Interviewer: The target is a Fis family transcriptional regulator from Corynebacterium.

Target sequence: MTRKEAEQTGEPSPAEPREQQPSRVEDLLSATNLLRFESTAPRTLGAKEDAIRAELGISPIRYYQKLNRAIDTPEAMQEFPLLTARLRRKRDSRADRRSGAHSD

Starting minibinder sequence: SPDEDALDLLTQIELILPGPPGSEPLIESISDEDLDEFFDDLVSVVKSYPDGEDAIEEAEKRYEEFLKRVEARQ

A model of the two together, with the target as the first chain:
């Protein structure tokens, strides 16, 4: 005997993507969340620093360390392809020189 | 704007400095207070060196000096 549920049409409230804090620290510092944060971060030094501390709970140096790792993940490229590629290019154009091969 | 240009340059510097795997264990051992002081130093660099190549070179120098000072205190 199959059971059939009559479903009342409820219109879900289509809204902008939710900007909610993850419920756990590891979600807060996930590659996807770090890229999302970077994509919407304030465009001034002081405001961005304040946002990093208030929303992520870490120092700016540690944020950028984790962002550097995040941009190497497949999730970052899949969800934020343009931003991830831009950040990789910023890092990698100077990383070759920092290896300091032979011109020092 | 000048503030946005400085932020873009600081972002580039910050991605370069913490990137290599060999530097990570030392950074994890440094206090947040020392890291905040160094971050303020990098902000000063991007405001003092409008040429991005010069700012990056100076930041790398100050990073090496910072790590040496922290190691000497431990």
């Amino acid at each position: 005997m199959t059971r059939k549920e009559a479903e009342q049409t409820g219109e879900p409230s289509p809204a902008e993507p939710r900007e909610q804090q993850p419920s756990r620290v590891e979600d807060l510092l996930s590659a996807t969340n770090l890229l999302r944060f970077e994509s919407t971060a304030p465009r001034t030094l002081g405001a961005k620093e304040d946002a990093i501390r208030a929303e992520l709970g870490i120092s700016p140096i540690r944020y950028y360390q984790k962002l550097n790792r995040a941009i190497d993940t497949p999730e970052a490229m899949q969800e934020f392809p343009l931003l991830t590629a831009r950040l990789r290019r910023k890092r990698d154009s100077r990383a070759d020189r920092r290896s300091g091969a032979h011109s020092d | 704007s000048p503030d946005e240009d400085a932020l873009d340059l600081l972002t580039q510097i910050e991605l370069i400095l913490p990137g290599p795997p060999g530097s990570e264990p030392l950074i994890e051992s440094i206090s947040d207070e020392d890291l905040d002081e160094f971050f303020d130093d990098l902000v000063s660099v991007v405001k003092s060196y409008p040429d991005g190549e010069d700012a990056i070179e100076e930041a790398e120098k100050r990073y090496e000096e910072f790590l040496k000072r922290v190691e000497a205190r431990q």

Designer: Every structure and change in binding discussed here is predicted, not measured.

Interviewer: Does the first trial, L7P with F39R in the binder, tend to improve or spoil binding?

Designer: It is predicted to spoil it badly. In the starting design, L7 rests against target R43, T44, L45 and K48, and F39 against target E49, P60 and I61. The variant cannot be placed reliably. Proline may disrupt the first helix, and arginine may suit that partly hydrophobic patch poorly, but their effects cannot be separated.

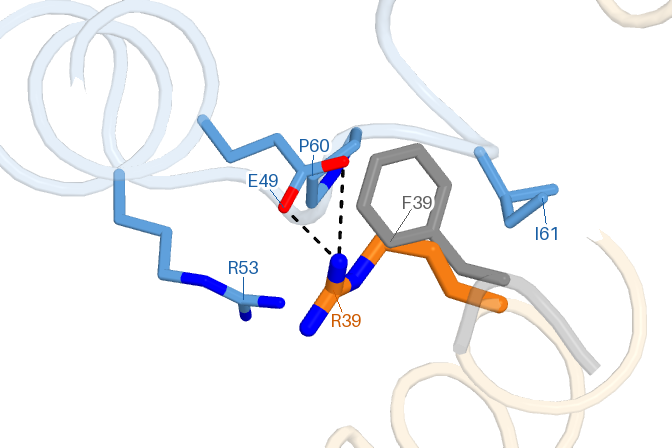
Binder swap F39R, with the old side chain gray, the new one orange, and target E49, R53, P60 and I61 blue. In every panel, a dashed line is a polar contact in that particular model; only those that persist from model to model count as bonds in the text.

Interviewer: How does D3G with L35I stack up against the incumbent, still the starting design?

Designer: Far behind it in predicted binding, with no trustworthy placement. Binder D3 only grazes target R43 and T44, while L35 leans on target I61 and R62. Flexible glycine and beta-branched isoleucine both favor helices less than the residues they replace, which may contribute.

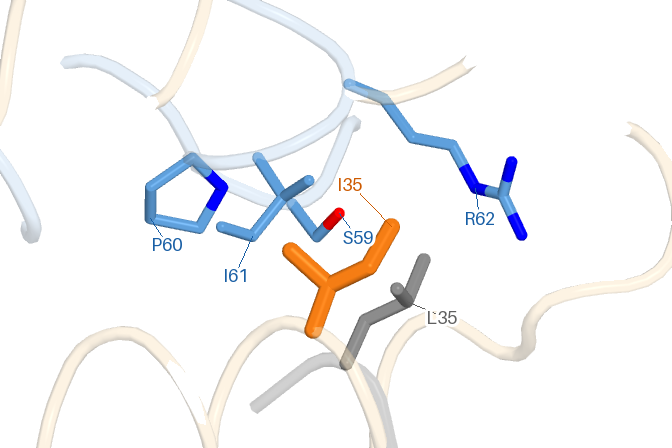
Binder swap L35I, overlaid on the earlier pose beside target S59, P60, I61 and R62.

Interviewer: Do L7N, T11Q and E24D leave affinity intact?

Designer: Predicted affinity actually increases, making this the incumbent. Binder N7 stays against target R43, T44 and L45 and adds a hydrogen bond to the R43 backbone, which leucine's side chain cannot make. The shorter D24 keeps the salt bridge to target R69 and gains hydrogen bonding with Q65. Binder Q11 only brushes target Y64, where T11 sits snugly. The added polar contacts may explain the gain, though no swap is isolated.

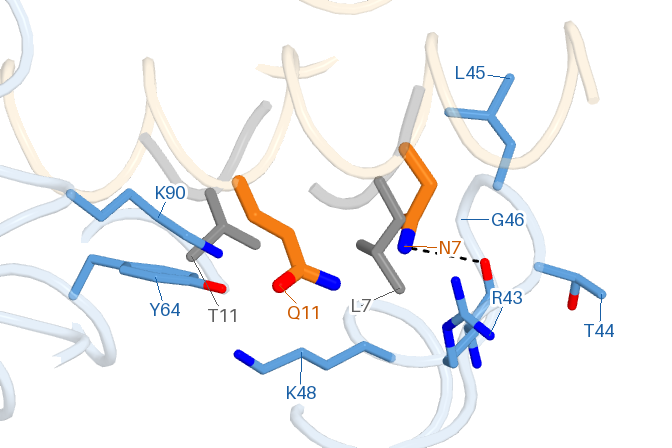
Binder swaps L7N and T11Q, with target R43, T44, L45, K48, Y64 and K90.

Interviewer: Before I put L35V, F39I and D51N on the order sheet, do they hurt binding?

Designer: Yes, predicted binding suffers severely, and no dependable arrangement emerges. In the incumbent, L35 and F39 cover the target stretch from S59 to R62, plus E49, while binder D51 has no lasting partner. Smaller, beta-branched residues may fit this surface poorly or weaken the third helix.

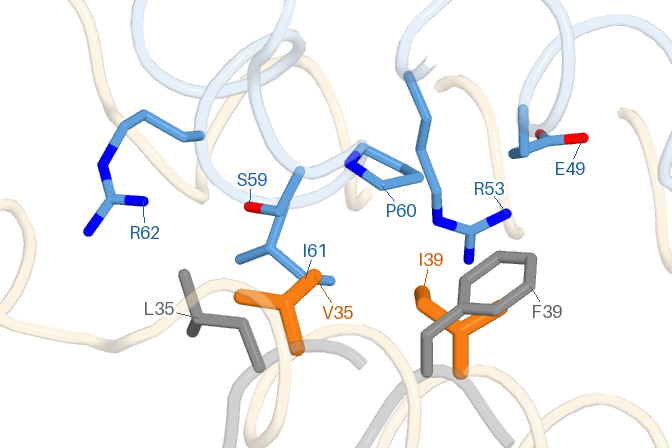
Binder swaps F39I and L35V, overlaid on the earlier pose beside target E49, P60, I61 and R62.

Interviewer: Would D3V with E28A improve binding or spoil it?

Designer: The prediction is that they spoil it greatly, leaving the binder's position uncertain. The incumbent's D3 hydrogen bonds to the backbone of target L45, and its E28 only skims target R62 and Q65. Valine has no polar side chain to offer, and both swaps remove negative charge near a basic surface. Either effect could matter.

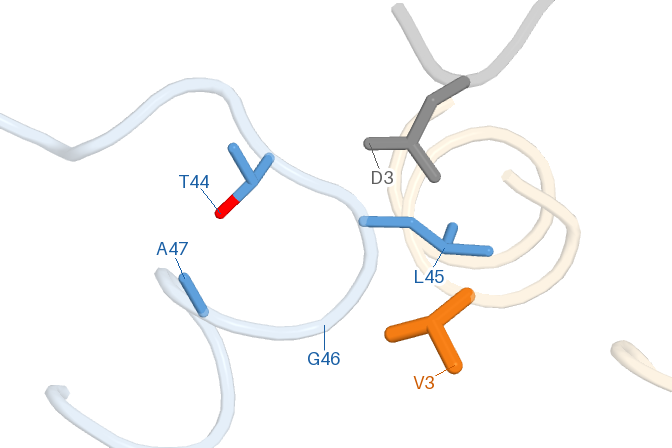
Binder swap D3V, overlaid on the earlier pose beside target T44, L45, G46 and A47.

Interviewer: Where does a variant with L10I, Q12M and D32F stand against the incumbent?

Designer: Far behind in modelled binding, and it sits differently on the target. Binder position 10 loses target L45. Position 12 leaves target K90 and its hydrogen bond with S93 for I61 and Y64. Position 32 trades a salt bridge with target R62 for contact with R97. The lost polar contacts may help set the binder's orientation.

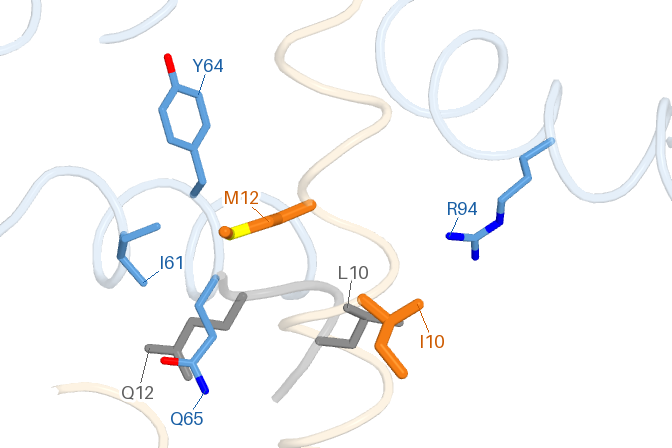
Binder swaps Q12M and L10I in an overlay, with target I61, Y64, Q65 and R94.

Interviewer: Is affinity preserved with P18V and E57D?

Designer: It is predicted to rise, so both swaps carry forward. Binder P18 touches target Q65 and N68, whereas V18 lies against Y64 and Q65 and makes backbone hydrogen bonds with N68 and R69. Removing proline's ring may free the backbone for this. Binder D57 also forms a salt bridge with target R94, where E57 has no stable contact, so either swap could be responsible.

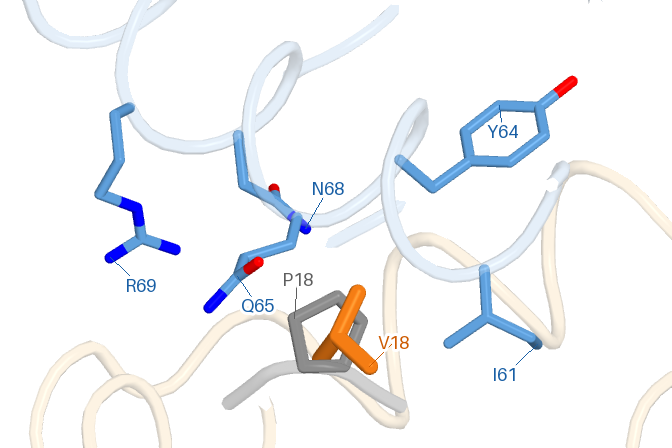
Binder swap P18V, with target I61, Y64, Q65, N68 and R69.

Interviewer: If I order E4D, D8S and D36P together, does binding suffer?

Designer: Yes, heavily, in the prediction. The shorter binder D4 no longer reaches target R43, S8 gives up the salt bridge to target K90, and P36 gives up the one to target R53. Proline may also distort the third helix. A new bridge from binder E28 to target R69 evidently does not compensate.

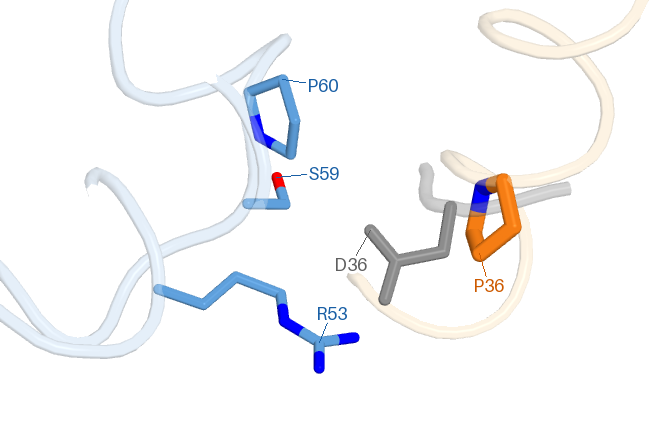
Binder swap D36P, with target R53, S59 and P60.

Interviewer: Do E14G and V18M tend to help binding or harm it?

Designer: They are predicted to help, and this becomes the incumbent. Binder G14 sacrifices most of the contact with target Y64 but removes a negative charge near target E49. The longer M18 retains valine's contacts and reaches target I61, while binder Q11 and L15 settle against target L87. Less repulsion and more hydrophobic contact are both plausible causes.

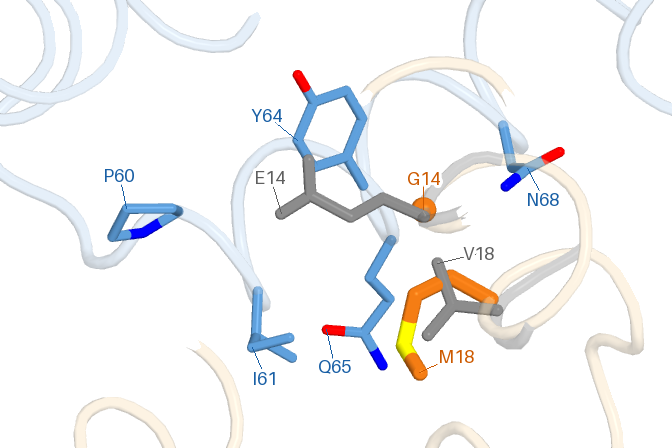
Binder swaps V18M and E14G, with target P60, I61, Y64, Q65 and N68.

Interviewer: How does D36N with E53D compare with that design?

Designer: Roughly level in computed binding, so the incumbent stays. Binder N36 replaces the salt bridge to target R53 with a hydrogen bond, suggesting that a neutral polar partner can serve. Binder D53 preserves the bridges to target R94 and R97 and adds a backbone hydrogen bond with R94.

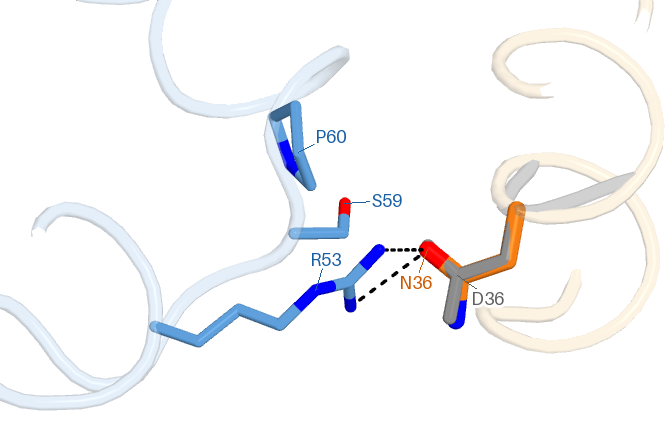
Binder swap D36N, with target R53, S59 and P60.

Interviewer: Does affinity survive S23A with L35A?

Designer: Yes, predicted affinity is about the same, and neither swap is kept. Binder position 23 has no persistent contact either way. A35 still touches target I61 but loses R62. Leucine's bulk therefore seems dispensable, and the earlier losses with isoleucine and valine may reflect their branching or the accompanying swaps.

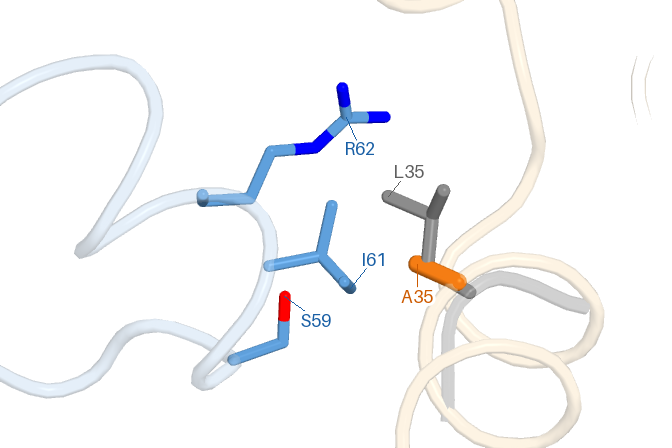
Binder swap L35A, with target S59, I61 and R62.

Interviewer: Before L15F and I30W go on the order sheet, do they cost any binding?

Designer: Yes, the predicted loss is large. Binder L15 nestles among target L67, L87 and R91. F15 keeps these and also presses against N68 and I71, while binder W30 retains the backbone hydrogen bond with target R62. Those contacts do not explain the loss. Extra bulk may displace neighbors, since binder Q11, I16 and M18 lose target L87, R91 and I61, respectively.

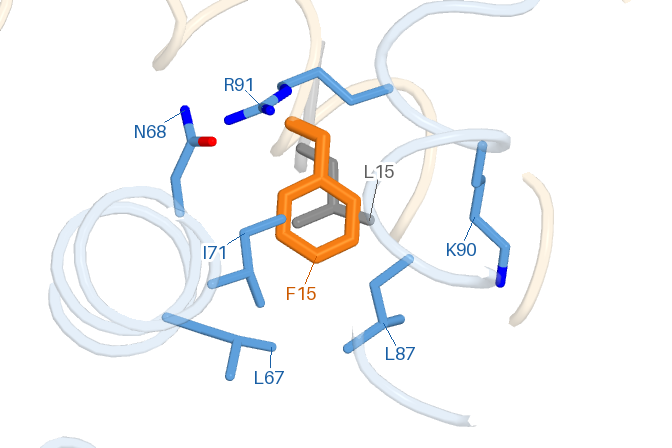
Binder swap L15F, with target L67, N68, I71, L87, K90 and R91.

Interviewer: Is E4Y with F39M likely to improve binding or spoil it?

Designer: Seemingly neither, by prediction, so the incumbent remains. Binder Y4 stays against target R43 and adds a hydrogen bond to it. M39 covers target E49, P60 and I61 as phenylalanine does, and also meets Y64. A flexible hydrophobic chain apparently can stand in for the ring.

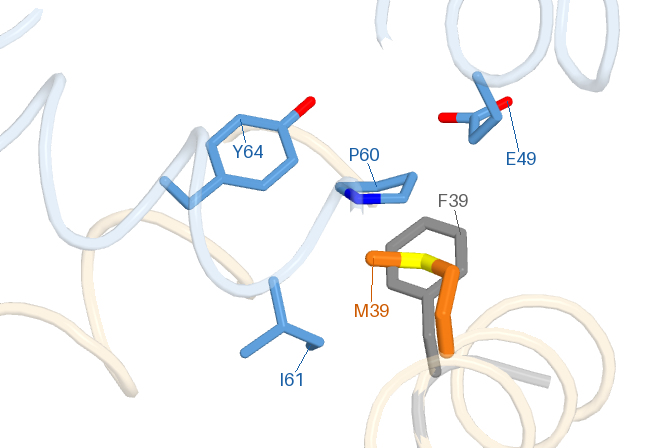
Binder swap F39M, with target E49, P60, I61 and Y64.

Interviewer: How do L15S, I27V and L35Y together stack up against the incumbent?

Designer: Far behind it on predicted binding. Small, polar S15 loses target L67, L87 and R91, along with the backbone hydrogen bond to N68. Binder V27 loses its backbone bond with target R62 and scarcely reaches Q65. Binder Y35 keeps leucine's contacts and hydrogen bonds to target Q65. Vacating the hydrophobic patch is a likely cause, though the other swaps may contribute.

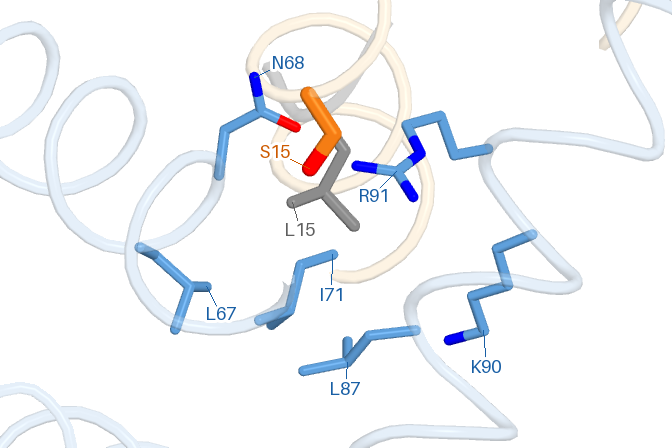
Binder swap L15S, with target L67, N68, I71, L87, K90 and R91.

Interviewer: Do D8N, D24N and D32Y leave affinity intact?

Designer: No, predicted affinity drops. The binder's aspartates at 8, 24 and 32 form salt bridges with target K90, R69 and R62, respectively, and all are lost, as is D24's hydrogen bonding with target Q65. Binder E28 picks up target R62, perhaps softening the loss. The acids appear to matter as a group.

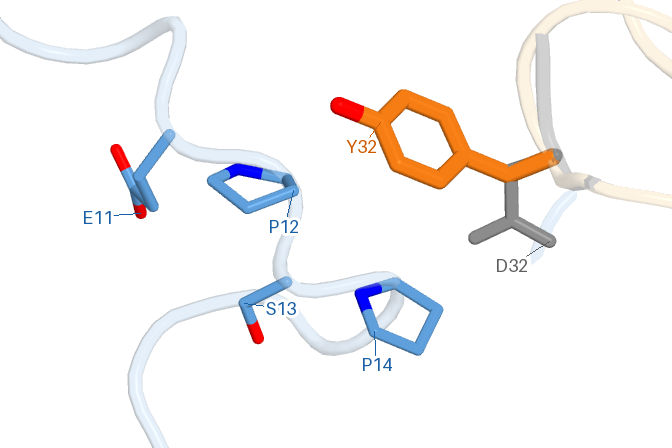
Binder swap D32Y in an overlay, with target E11, P12, S13 and P14.

Interviewer: Would ordering D24E, F39Y and D57E mean weaker binding?

Designer: No, the predicted effect is essentially neutral, and the incumbent stands. Binder E24 keeps the bridge to target R69 but loses Q65, Y39 covers the same surface as phenylalanine, and E57 loses the bridge to target R94. This reverses earlier swaps at 24 and 57, so those may not have driven their trials' gains, unless tyrosine compensates here.

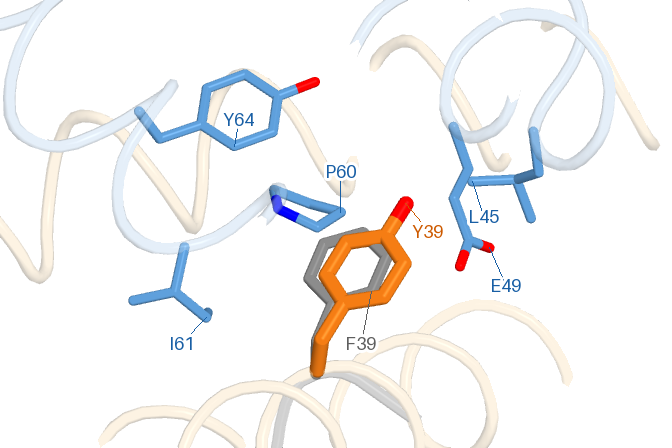
Binder swap F39Y, with target L45, E49, P60, I61 and Y64.

Interviewer: Does D3E with E28N tend to strengthen binding or weaken it?

Designer: It is expected to do neither, and the swaps are not adopted. Like D3 in the incumbent, E3 rests on target T44 and bonds backbone to backbone with L45, which needs no particular side chain length. Binder N28 gains a hydrogen bond to target Q65 while D24 loses its backbone bond there, possibly an even trade.

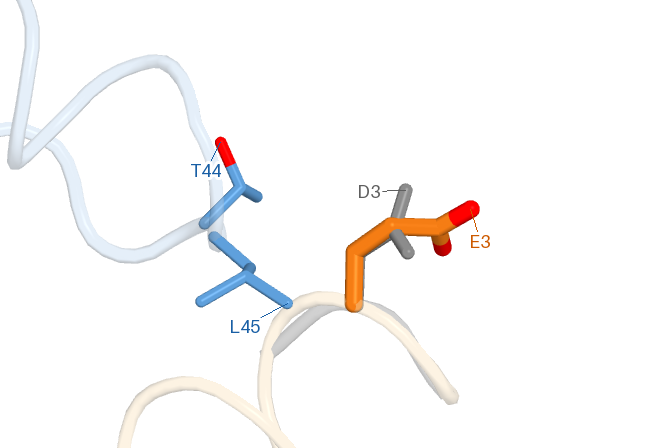
Binder swap D3E, with target T44 and L45.

Interviewer: Which design comes out best overall?

Designer: The one carrying L7N, T11Q, E14G, P18M by way of valine, E24D and E57D. Its predicted binding is far better than the starting design's, and its interface is modelled with confidence.

Final sequence: SPDEDANDLLQQIGLILMGPPGSDPLIESISDEDLDEFFDDLVSVVKSYPDGEDAIDEAEKRYEEFLKRVEARQ

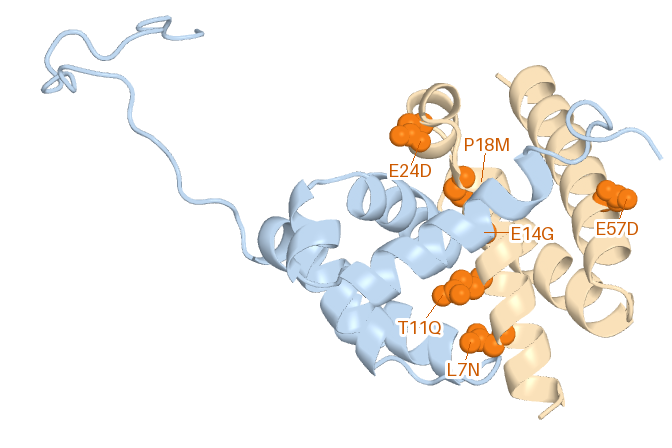
The whole final complex, with the target pale blue, the binder pale orange, and side chains that differ from the start as orange spheres.

Interviewer: What does this target want from a binder?

Designer: The predictions favor a hydrophobic center bordered by acidic and polar residues, although every trial combines swaps, so individual roles are inferred. In the center, they favor leucine at binder position 15 against target L67, L87 and R91, and methionine at 18 across target I61, Y64 and Q65. Binder position 39, over target P60 and I61, accepts phenylalanine, methionine or tyrosine, and 35 accepts leucine or alanine.

Around that, they favor binder acids at 8, 24 and 32 facing target K90, R69 and R62, and on the fourth helix facing target R94 and R97. Either acid suits binder position 3, and aspartate or asparagine suits 36. Amides at 7, 11 and 12 supply hydrogen bonds.

They disfavor designs with proline at binder position 7 or 36, serine or phenylalanine at 15, beta-branched residues at 35 or 39, arginine at 39, or glycine or valine at 3. They also argue against stripping several interface acids at once, while the acid at 14, close to target E49, seems better left out.